Mutational analysis of a nanobody designed against an AlpA family regulator

The target was an AlpA family transcriptional regulator from Rhodobacterales, with the sequence: MTQLQRLGVNDSTAARMIGVTKAEFLAMVRTGTMPQPRPLGPGILRWRVADLDDALRPPRFEAEEFEP

The starting nanobody, numbered sequentially and not by an antibody scheme, was: QVQLQESGGGLVQPGGSLRLSCTASESFYDIYVVGWYRQISGKERELVARIYSADSETDYSDSVKGRFTITRDNTKNTVYLQMNSLKRGDTAVYYCNAKDGFGRNIKDIWGQGTQVTVSS

Predicted structure:
Amino acid sequence: MTQLQRLGVNDSTAARMIGVTKAEFLAMVRTGTMPQPRPLGPGILRWRVADLDDALRPPRFEAEEFEP
Amino acid sequence: QVQLQESGGGLVQPGGSLRLSCTASESFYDIYVVGWYRQISGKERELVARIYSADSETDYSDSVKGRFTITRDNTKNTVYLQMNSLKRGDTAVYYCNAKDGFGRNIKDIWGQGTQVTVSS
């Protein structure tokens, strides 16, 4: 049985999960390094945890560039 | 897939104004910047103006500063380029561009272009 976990987090929690300051996180959001938040209502912005995890994954292999 | 539709181009006299619109086909949560580029006949496509989603900061090329203004209306998924004090040198095809995604999965989305002609 998996434990329930948050699906979305605010900017402060996202920054802590990534291991950076909030200012650093928001700068990465501005430039596309980190994902854009989901607007859920007035003044309510949440980052999907799945997107934060995906942003930290290793570079994707492009089949035409990989030569074992 | 997101699609961009430009409108508002046309023929205008020097000193005139036009407003270009770039409307996205659906709401997009991952677009981090939208910009206008132009291609003057015989030249490479060049940045005109762009607006960032996170903080609404804008950048303009030196050739249009003070004359052009980029704005965004999120309720309409639309970015506007207000072009004032148009000069013959502004004649070009204007393209809307959006950068969609994050990290290593960023895609450029281009519109089809809209012609702006400044001529007396």
């Amino acid at each position: 049985m998996t434990q329930l976990q948050r699906l979305g987090v605010n900017d402060s929690t996202a920054a802590r999960m990534i291991g950076v300051t909030k200012a650093e996180f928001l700068a990465m959001v501005r430039t596309g390094t980190m994902p854009q938040p989901r607007p859920l209502g007035p003044g309510i912005l949440r980052w999907r945890v799945a997107d934060l995890d995906d942003a930290l994954r290793p570079p994707r292999f492009e089949a035409e560039e990989f030569e074992p | 897939q997101v699609q961009l539709q430009e409108s508002g181009g046309g023929l205008v006299q020097p000193g005139g104004s036009l407003r270009l619109s770039c409307t996205a086909s659906e709401s997009f949560y991952d677009i981090y910047v939208v910009g206008w580029y132009r291609q003057i006949s015989g030249k490479e496509r060049e940045l005109v103006a762009r607006i960032y989603s996170a903080d609404s900061e804008t950048d303009y090329s030196d050739s249009v500063k003070g004359r052009f203004t980029i704005t965004r209306d999120n309720t309409k998924n639309t970015v506007y380029l207000q072009m004032n004090s148009l000069k013959r040198g502004d004649t070009a095809v204007y393209y809307c561009n959006a950068k969609d995604g994050f990290g290593r999965n960023i895609k450029d989305i281009w519109g089809q272009g809209t012609q702006v002609t400044v001529s007396s």

All structures and effects on binding were computed, and are plausible estimates, not measurements.

1. The first mutant combined V to M at position 34 in CDR1 with K to M at position 99 in CDR3, where neither residue had a steady contact with the target. The pair was a predicted loss for binding, and the starting design remained the running best. The mutant could not be placed reliably on the target, which the old contacts did not explain. Position 34 usually faces a nanobody's core, so a longer side chain there may have disturbed the loops.

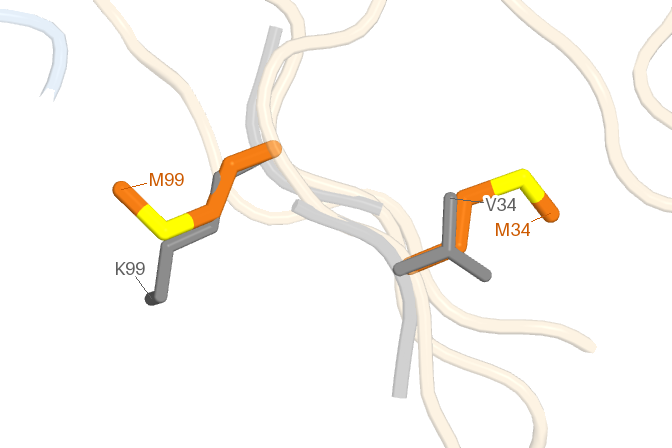
Binder mutations K to M at position 99 and V to M at position 34 on the earlier pose, with old side chains gray and new ones orange; target residues, blue in other close-ups, were too distant to draw. Each close-up shows one of several predicted models, with close polar atoms joined by dashes; only those that persist from model to model count as bonds in the text.

2. In CDR2, Y to T at position 52 was paired with D to S at position 55. Both original residues lay against target R30, and D55 formed a salt bridge with it. Against the target, this mutant was predicted to perform far worse than the running best. No dependable binding geometry emerged, probably because the arginine lost an aromatic surface and a complementary charge at once.

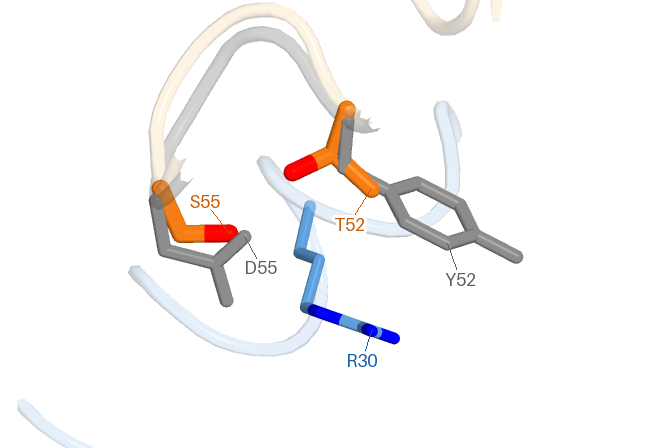
D to S at position 55 and Y to T at position 52, overlaid on the earlier pose beside target R30.

3. This mutant carried D to N at position 30, Y to V at position 32 and G to N at position 101. Binder D30 had formed a salt bridge with target R38, binder Y32 had covered target T31, G32 and Q36, and binder G101 had grazed target G32. With these mutations, the modelled complex appeared far less stable than the running best. Its arrangement was uncertain, and either the lost charge or crowding near target G32 could have contributed.

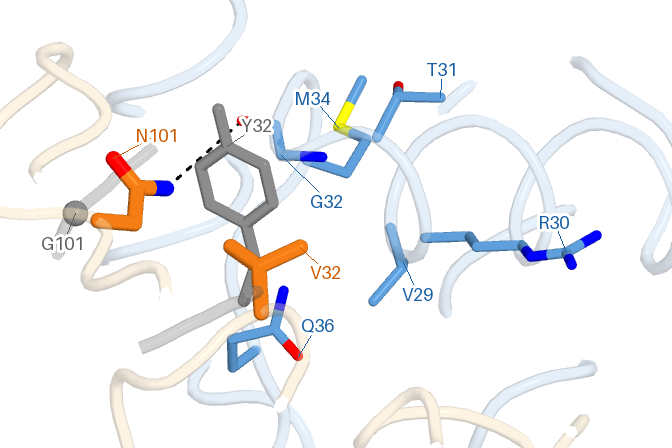
Y to V at position 32 and G to N at position 101, near target T31, G32 and Q36.

4. Four mutations came together: Y to N at position 32, S to I at position 53, A to V at position 54 and F to L at position 102. Binder Y32 had rested on target T31, G32 and Q36, and binder F102 on target M34, P35, D51, D54 and A55. Binder S53 had only brushed target Q36, and binder A54 target V29, R30 and Q36. The set was a predicted gain for binding and became the running best. Binder V54 now packed against target V29, P37 and W47, and binder L102 against target G32, M34 and P35. Binder N32 hydrogen-bonded to target Q36, which binder I53 scarcely reached. Better filling of a hydrophobic patch by valine was a plausible cause, although no mutation was tested alone.

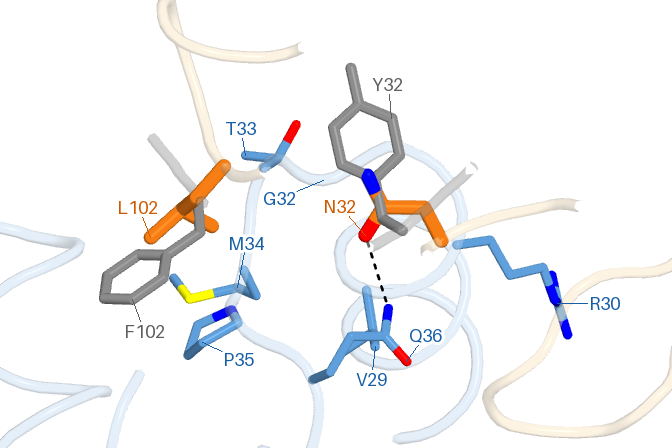
F to L at position 102 and Y to N at position 32, with target G32, M34, P35 and Q36.

5. In CDR1, Y to L at position 29 accompanied I to E at position 31. In the running best, binder Y29 hydrogen-bonded to target R38 and lay against R38 and P39, while binder I31 skimmed target Q36. This mutant was predicted to perform worse than the running best. Binder L29 retained only target P39, and binder E31 stayed at the margin of target Q36. The lost arginine contact may have mattered, but so may the added negative charge.

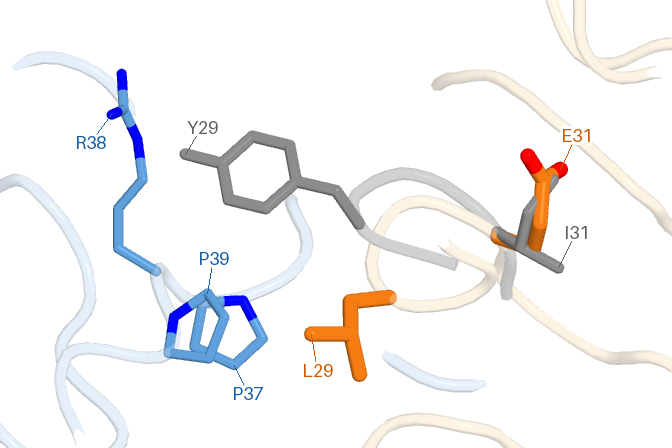
Y to L at position 29 and I to E at position 31, beside target P37, R38 and P39.

6. The mutations were I to G at position 31, N to S at position 32, V to Y at position 54 and G to A at position 101. Binder N32 had hydrogen-bonded to target Q36, and binder V54 had occupied the target's V29, P37 and W47 patch. Binder I31 and G101 had made glancing contacts with target Q36 and G32, respectively. The computed complex appeared far less stable than the running best and had no well-defined pose. Tyrosine may have been too large for a site that accommodated valine.

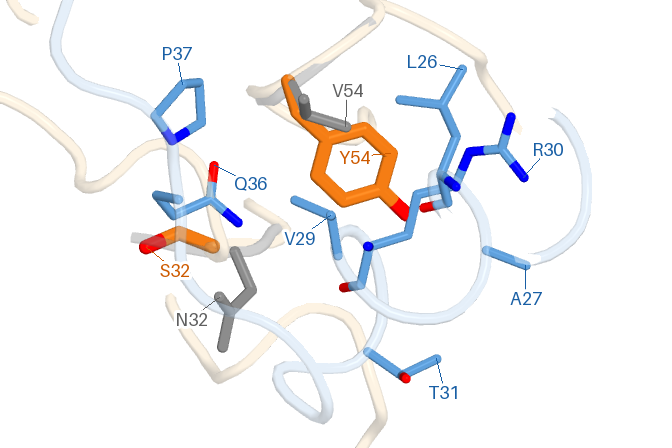
V to Y at position 54 and N to S at position 32 on the earlier pose, near target L26, V29, Q36 and P37.

7. This mutant joined Y to W at position 52, V to P at position 54, L to I at position 102 and G to K at position 103. Binder Y52 had contacted target R30, binder V54 the hydrophobic patch, and binder L102 target G32, M34 and P35. Binder G103 had shared a backbone hydrogen bond with target G32. The combination was a large predicted loss for binding. New contacts could not be assigned, and reshaping the contact residues of CDR2 and CDR3 together perhaps left neither loop able to seat.

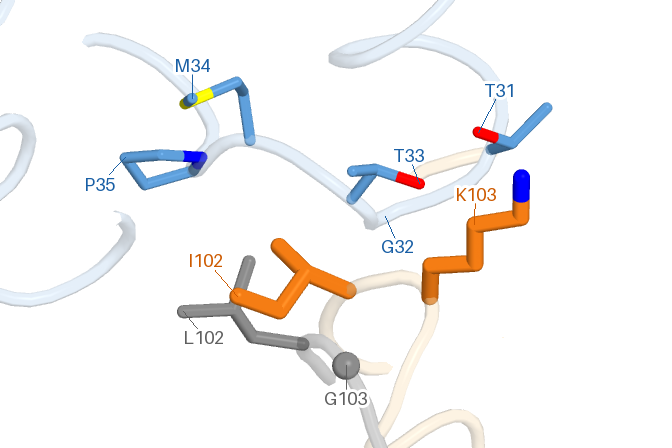
L to I at position 102 and G to K at position 103 on the earlier pose, along target T31 to P35.

8. Within CDR3, L to I at position 102 came with R to Q at position 104 and I to P at position 106. Binder L102 had lain on target G32, M34 and P35, and binder I106 on target G32, whereas binder R104 had no steady partner. The mutant was predicted to perform far worse than the running best, and its placement was unresolved. Proline restricts the backbone and isoleucine branches close to it, so either could have distorted the loop.

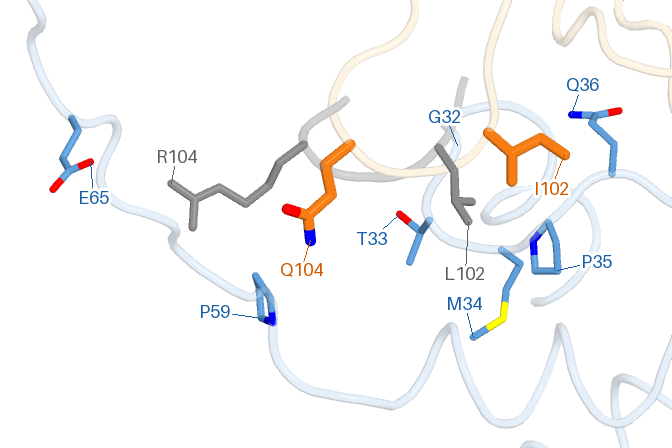
L to I at position 102 and R to Q at position 104, with target G32, M34, P35 and P59.

9. Next came Y to W at position 29, I to Q at position 31 and G to Q at position 103. The old residues had respectively engaged target R38 and P39, brushed target Q36, and bonded to the backbone of target G32. Carrying these mutations, the modelled complex appeared less stable than the running best. Binder W29 lay on target P39 and L45 without the R38 bond, and binder Q31 remained peripheral. Binder Q103 kept the backbone bond and added a hydrogen bond to target T33, while binder E57 reached target R30. However, binder L102 lost target M34 and binder I106 lost target G32, suggesting that the new contacts did not repay looser CDR3 packing.

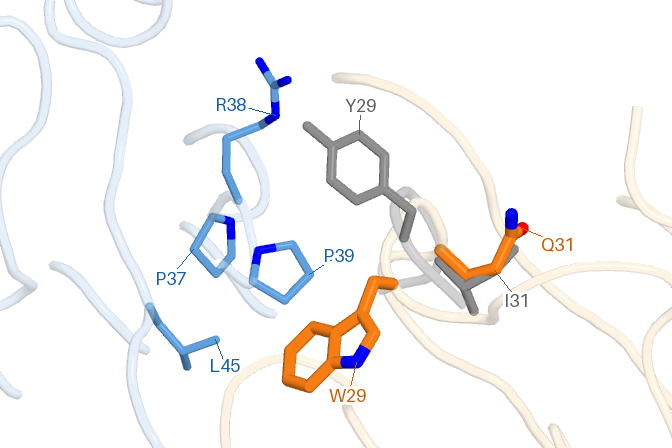
Y to W at position 29 and I to Q at position 31, beside target P37, R38, P39 and L45.

10. The mutant combined D to N at position 30, I to R at position 31, D to N at position 55 and L to K at position 102. Binder D30 and I31 had only skirted target Q36, binder D55 had paired with target R30, and binder L102 had covered target G32, M34 and P35. These mutations were a large computed loss for binding and left no reliable pose. Neutralizing the salt bridge and placing a charge on a nonpolar surface were both likely costs.

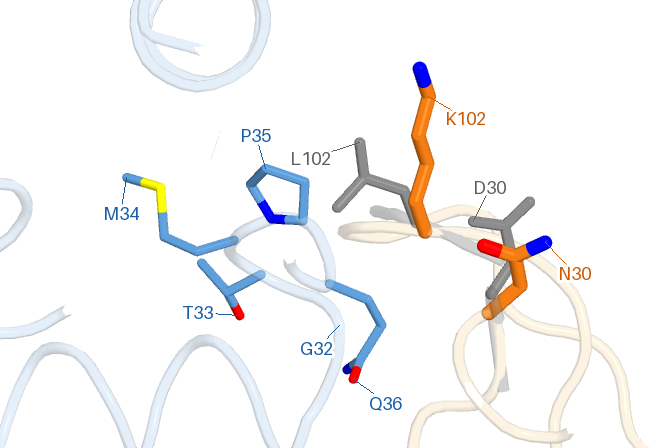
L to K at position 102 and D to N at position 30 on the earlier pose, along target G32 to Q36.

11. Here Y to N at position 29 accompanied V to T at position 54, D to S at position 55 and G to N at position 101. On the target, the old residues had respectively contacted R38 and P39, the hydrophobic patch, R30 and, faintly, G32. The mutant was predicted to perform far worse than the running best, with no trustworthy interface. Threonine resembles valine in shape, but its hydroxyl may have suited the patch poorly, compounding the removal of the salt bridge.

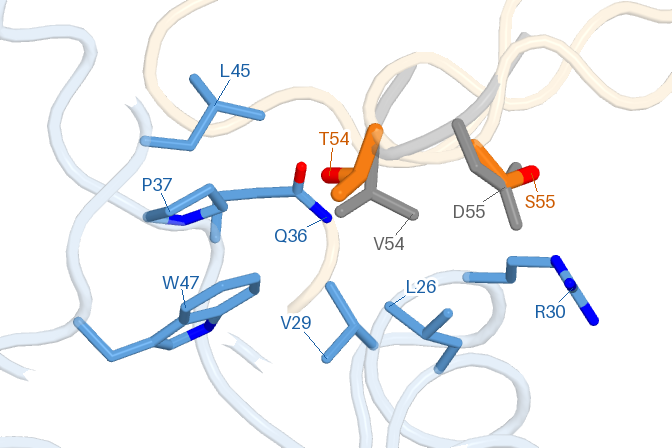
V to T at position 54 and D to S at position 55 on the earlier pose, with target V29, R30, P37 and W47.

12. The mutations were Y to T at position 29, Y to N at position 52, V to I at position 54 and L to I at position 102. Binder Y29 had met target R38 and P39, and binder Y52 target R30. The valine had occupied the hydrophobic patch, and the leucine had rested on target G32, M34 and P35. The predicted complex appeared far less stable than the running best and lacked a settled geometry. Removing two aromatic rings may have been responsible, so the isoleucines could not be judged separately.

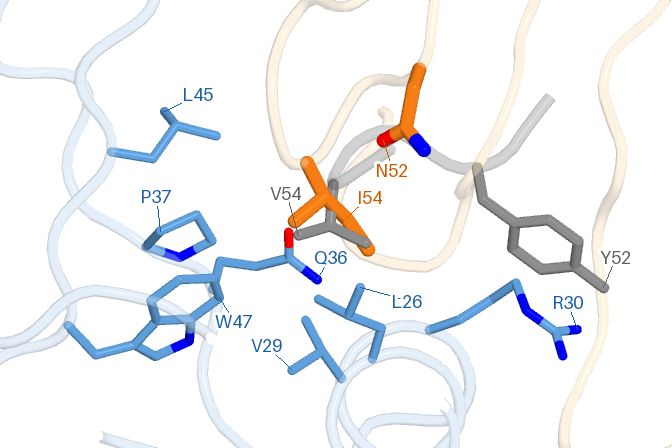
V to I at position 54 and Y to N at position 52, near target L26, V29, R30, P37 and W47.

13. D to Y at position 30 was paired with G to S at position 103. Binder D30 had hardly reached target Q36, and binder G103 had bonded to the backbone of target G32. The pair was a large predicted loss for binding, and no contacts could be assigned with confidence. The cause was unclear, since the larger glutamine at position 103 had preserved the backbone bond in mutant 9.

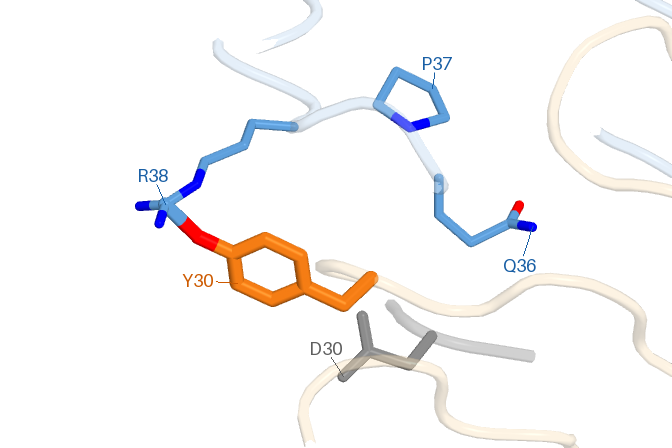
D to Y at position 30, beside target Q36, P37 and R38.

14. This mutant carried Y to F at position 29, N to A at position 32 and D to S at position 55. The original side chains had made polar interactions with target R38, Q36 and R30, respectively. Against the target, the mutant was expected to perform far worse than the running best. It had no convincing pose, possibly because the groups responsible for all these interactions were removed together.

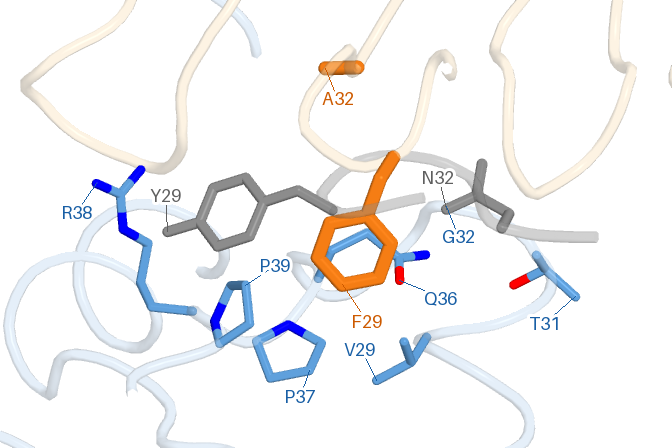
Y to F at position 29 and N to A at position 32, with target Q36, R38 and P39.

15. D to E at position 30 came with D to A at position 55, E to P at position 57 and L to G at position 102. Binder D55 had formed the salt bridge to target R30, and binder L102 had packed against target G32, M34 and P35. Binder D30 and E57 had lightly touched target Q36 and R30, respectively. The modelled complex appeared far less stable than the running best, and its orientation was uncertain. Truncating two contact residues was a likely cause, although proline could also have strained CDR2.

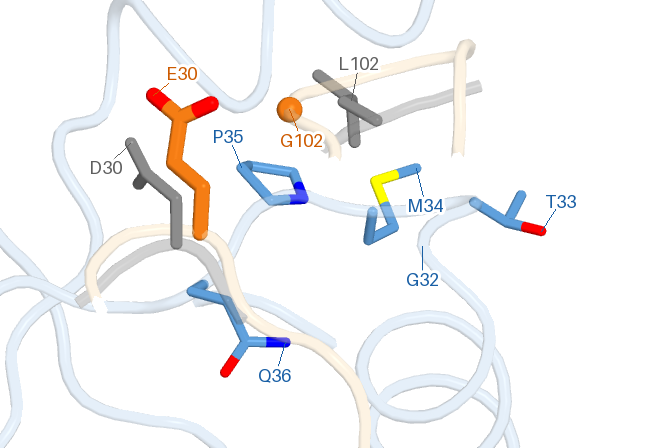
L to G at position 102 and D to E at position 30 on the earlier pose, along target G32 to Q36.

16. N to D at position 32 was combined with G to Y at position 103. Binder N32 had hydrogen-bonded to target Q36, and binder G103 to the backbone of target G32. Together they were a large computed loss for binding, with no dependable pose. Burying a new charge or fitting a bulky ring into the loop may have been costly.

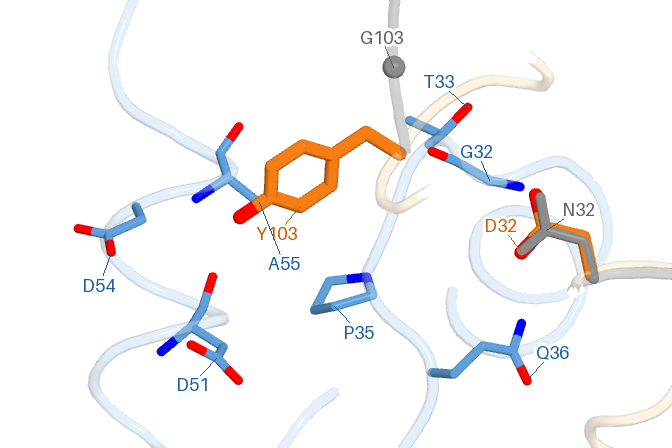
G to Y at position 103 and N to D at position 32 on the earlier pose, near target G32, T33, Q36 and D54.

17. Y to H at position 29 was combined with D to K at position 100. Binder Y29 had hydrogen-bonded to target R38 and lain against R38 and P39, while binder D100 had no steady partner. This mutant was predicted to perform better than the running best and replaced it. Neither new residue touched the target steadily, so the contacts did not explain the gain. The bond to target R38 was apparently dispensable, which made its loss an incomplete explanation for mutant 5.

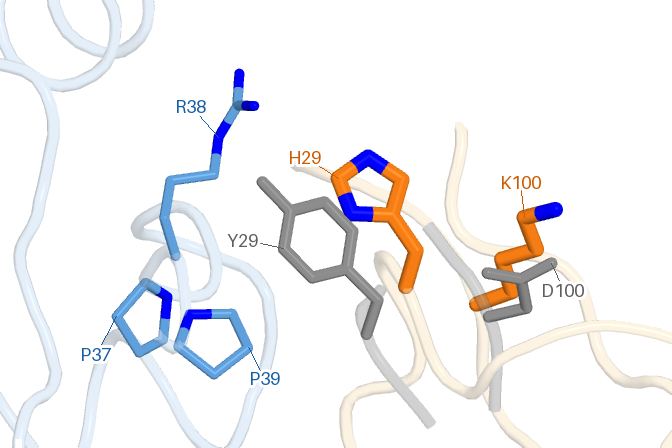
Y to H at position 29 and D to K at position 100, with target P37, R38 and P39.

18. The mutations were F to L at position 28, V to S at position 33 and K to M at position 99, all at residues without steady target contacts. Carrying them, the modelled complex appeared more stable than the running best, and they were retained. Binder M99 packed against target T31, and binder H29 settled on target P39. Binder N32 lost its hydrogen bond to target Q36, and binder L102 its contact with target G32. Methionine may have suited the threonine's methyl group, but it had also been present in mutant 1, so its value could not be separated from the surrounding mutations.

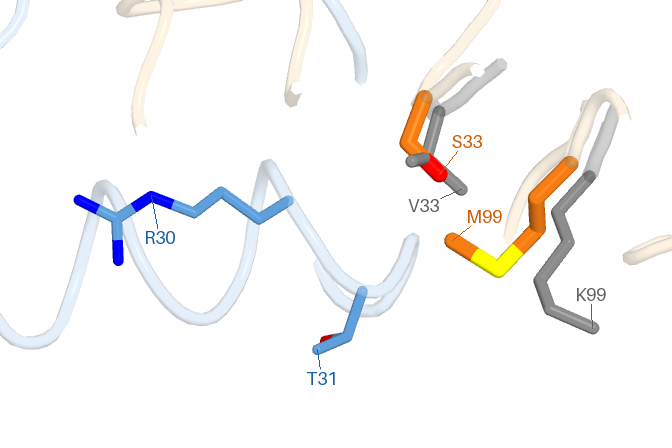
K to M at position 99 and V to S at position 33, beside target R30 and T31.

Mutant 18 was the best design overall, accumulating the mutations of mutants 4, 17 and 18. It was predicted to bind far better than the starting nanobody, although confidence in its interface was moderate. Its sequence was: QVQLQESGGGLVQPGGSLRLSCTASESLHDINSVGWYRQISGKERELVARIYIVDSETDYSDSVKGRFTITRDNTKNTVYLQMNSLKRGDTAVYYCNAMKGLGRNIKDIWGQGTQVTVSS

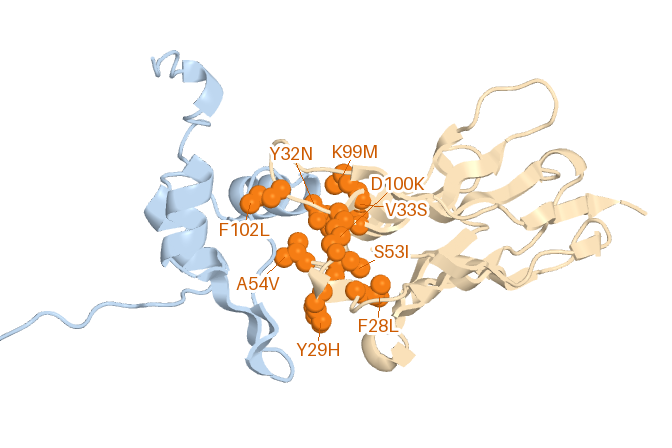
The whole final complex, with the target pale blue, the binder pale orange and side chains differing from the start as orange spheres.

The predictions favored a binder that engaged this target mainly through CDR2 and CDR3, although every preference was inferred from mutations made in groups. In CDR2, they favored a compact hydrophobic residue at position 54, where valine finally contacted target L26, V29, P37 and W47. Target R30 was best served by tyrosine at binder position 52 and an acidic side chain at 55, supported by binder E57. In CDR3, the favored arrangement placed L102 on target M34 and P35, M99 on target T31 and R104 on target P59, while G103 bonded to the backbone of target G32 and I106 packed against that residue. CDR1 added moderately sized polar residues, with H29 on target P39 and N32 on target Q36.

The predictions disfavored every mutant that replaced binder Y52, D55 or G103. They also argued against bulky, polar or proline substitutions at position 54, and against lysine, glycine or even isoleucine at 102. Overall, they favored close nonpolar packing and an intact salt bridge to target R30 over additional side-chain hydrogen bonds.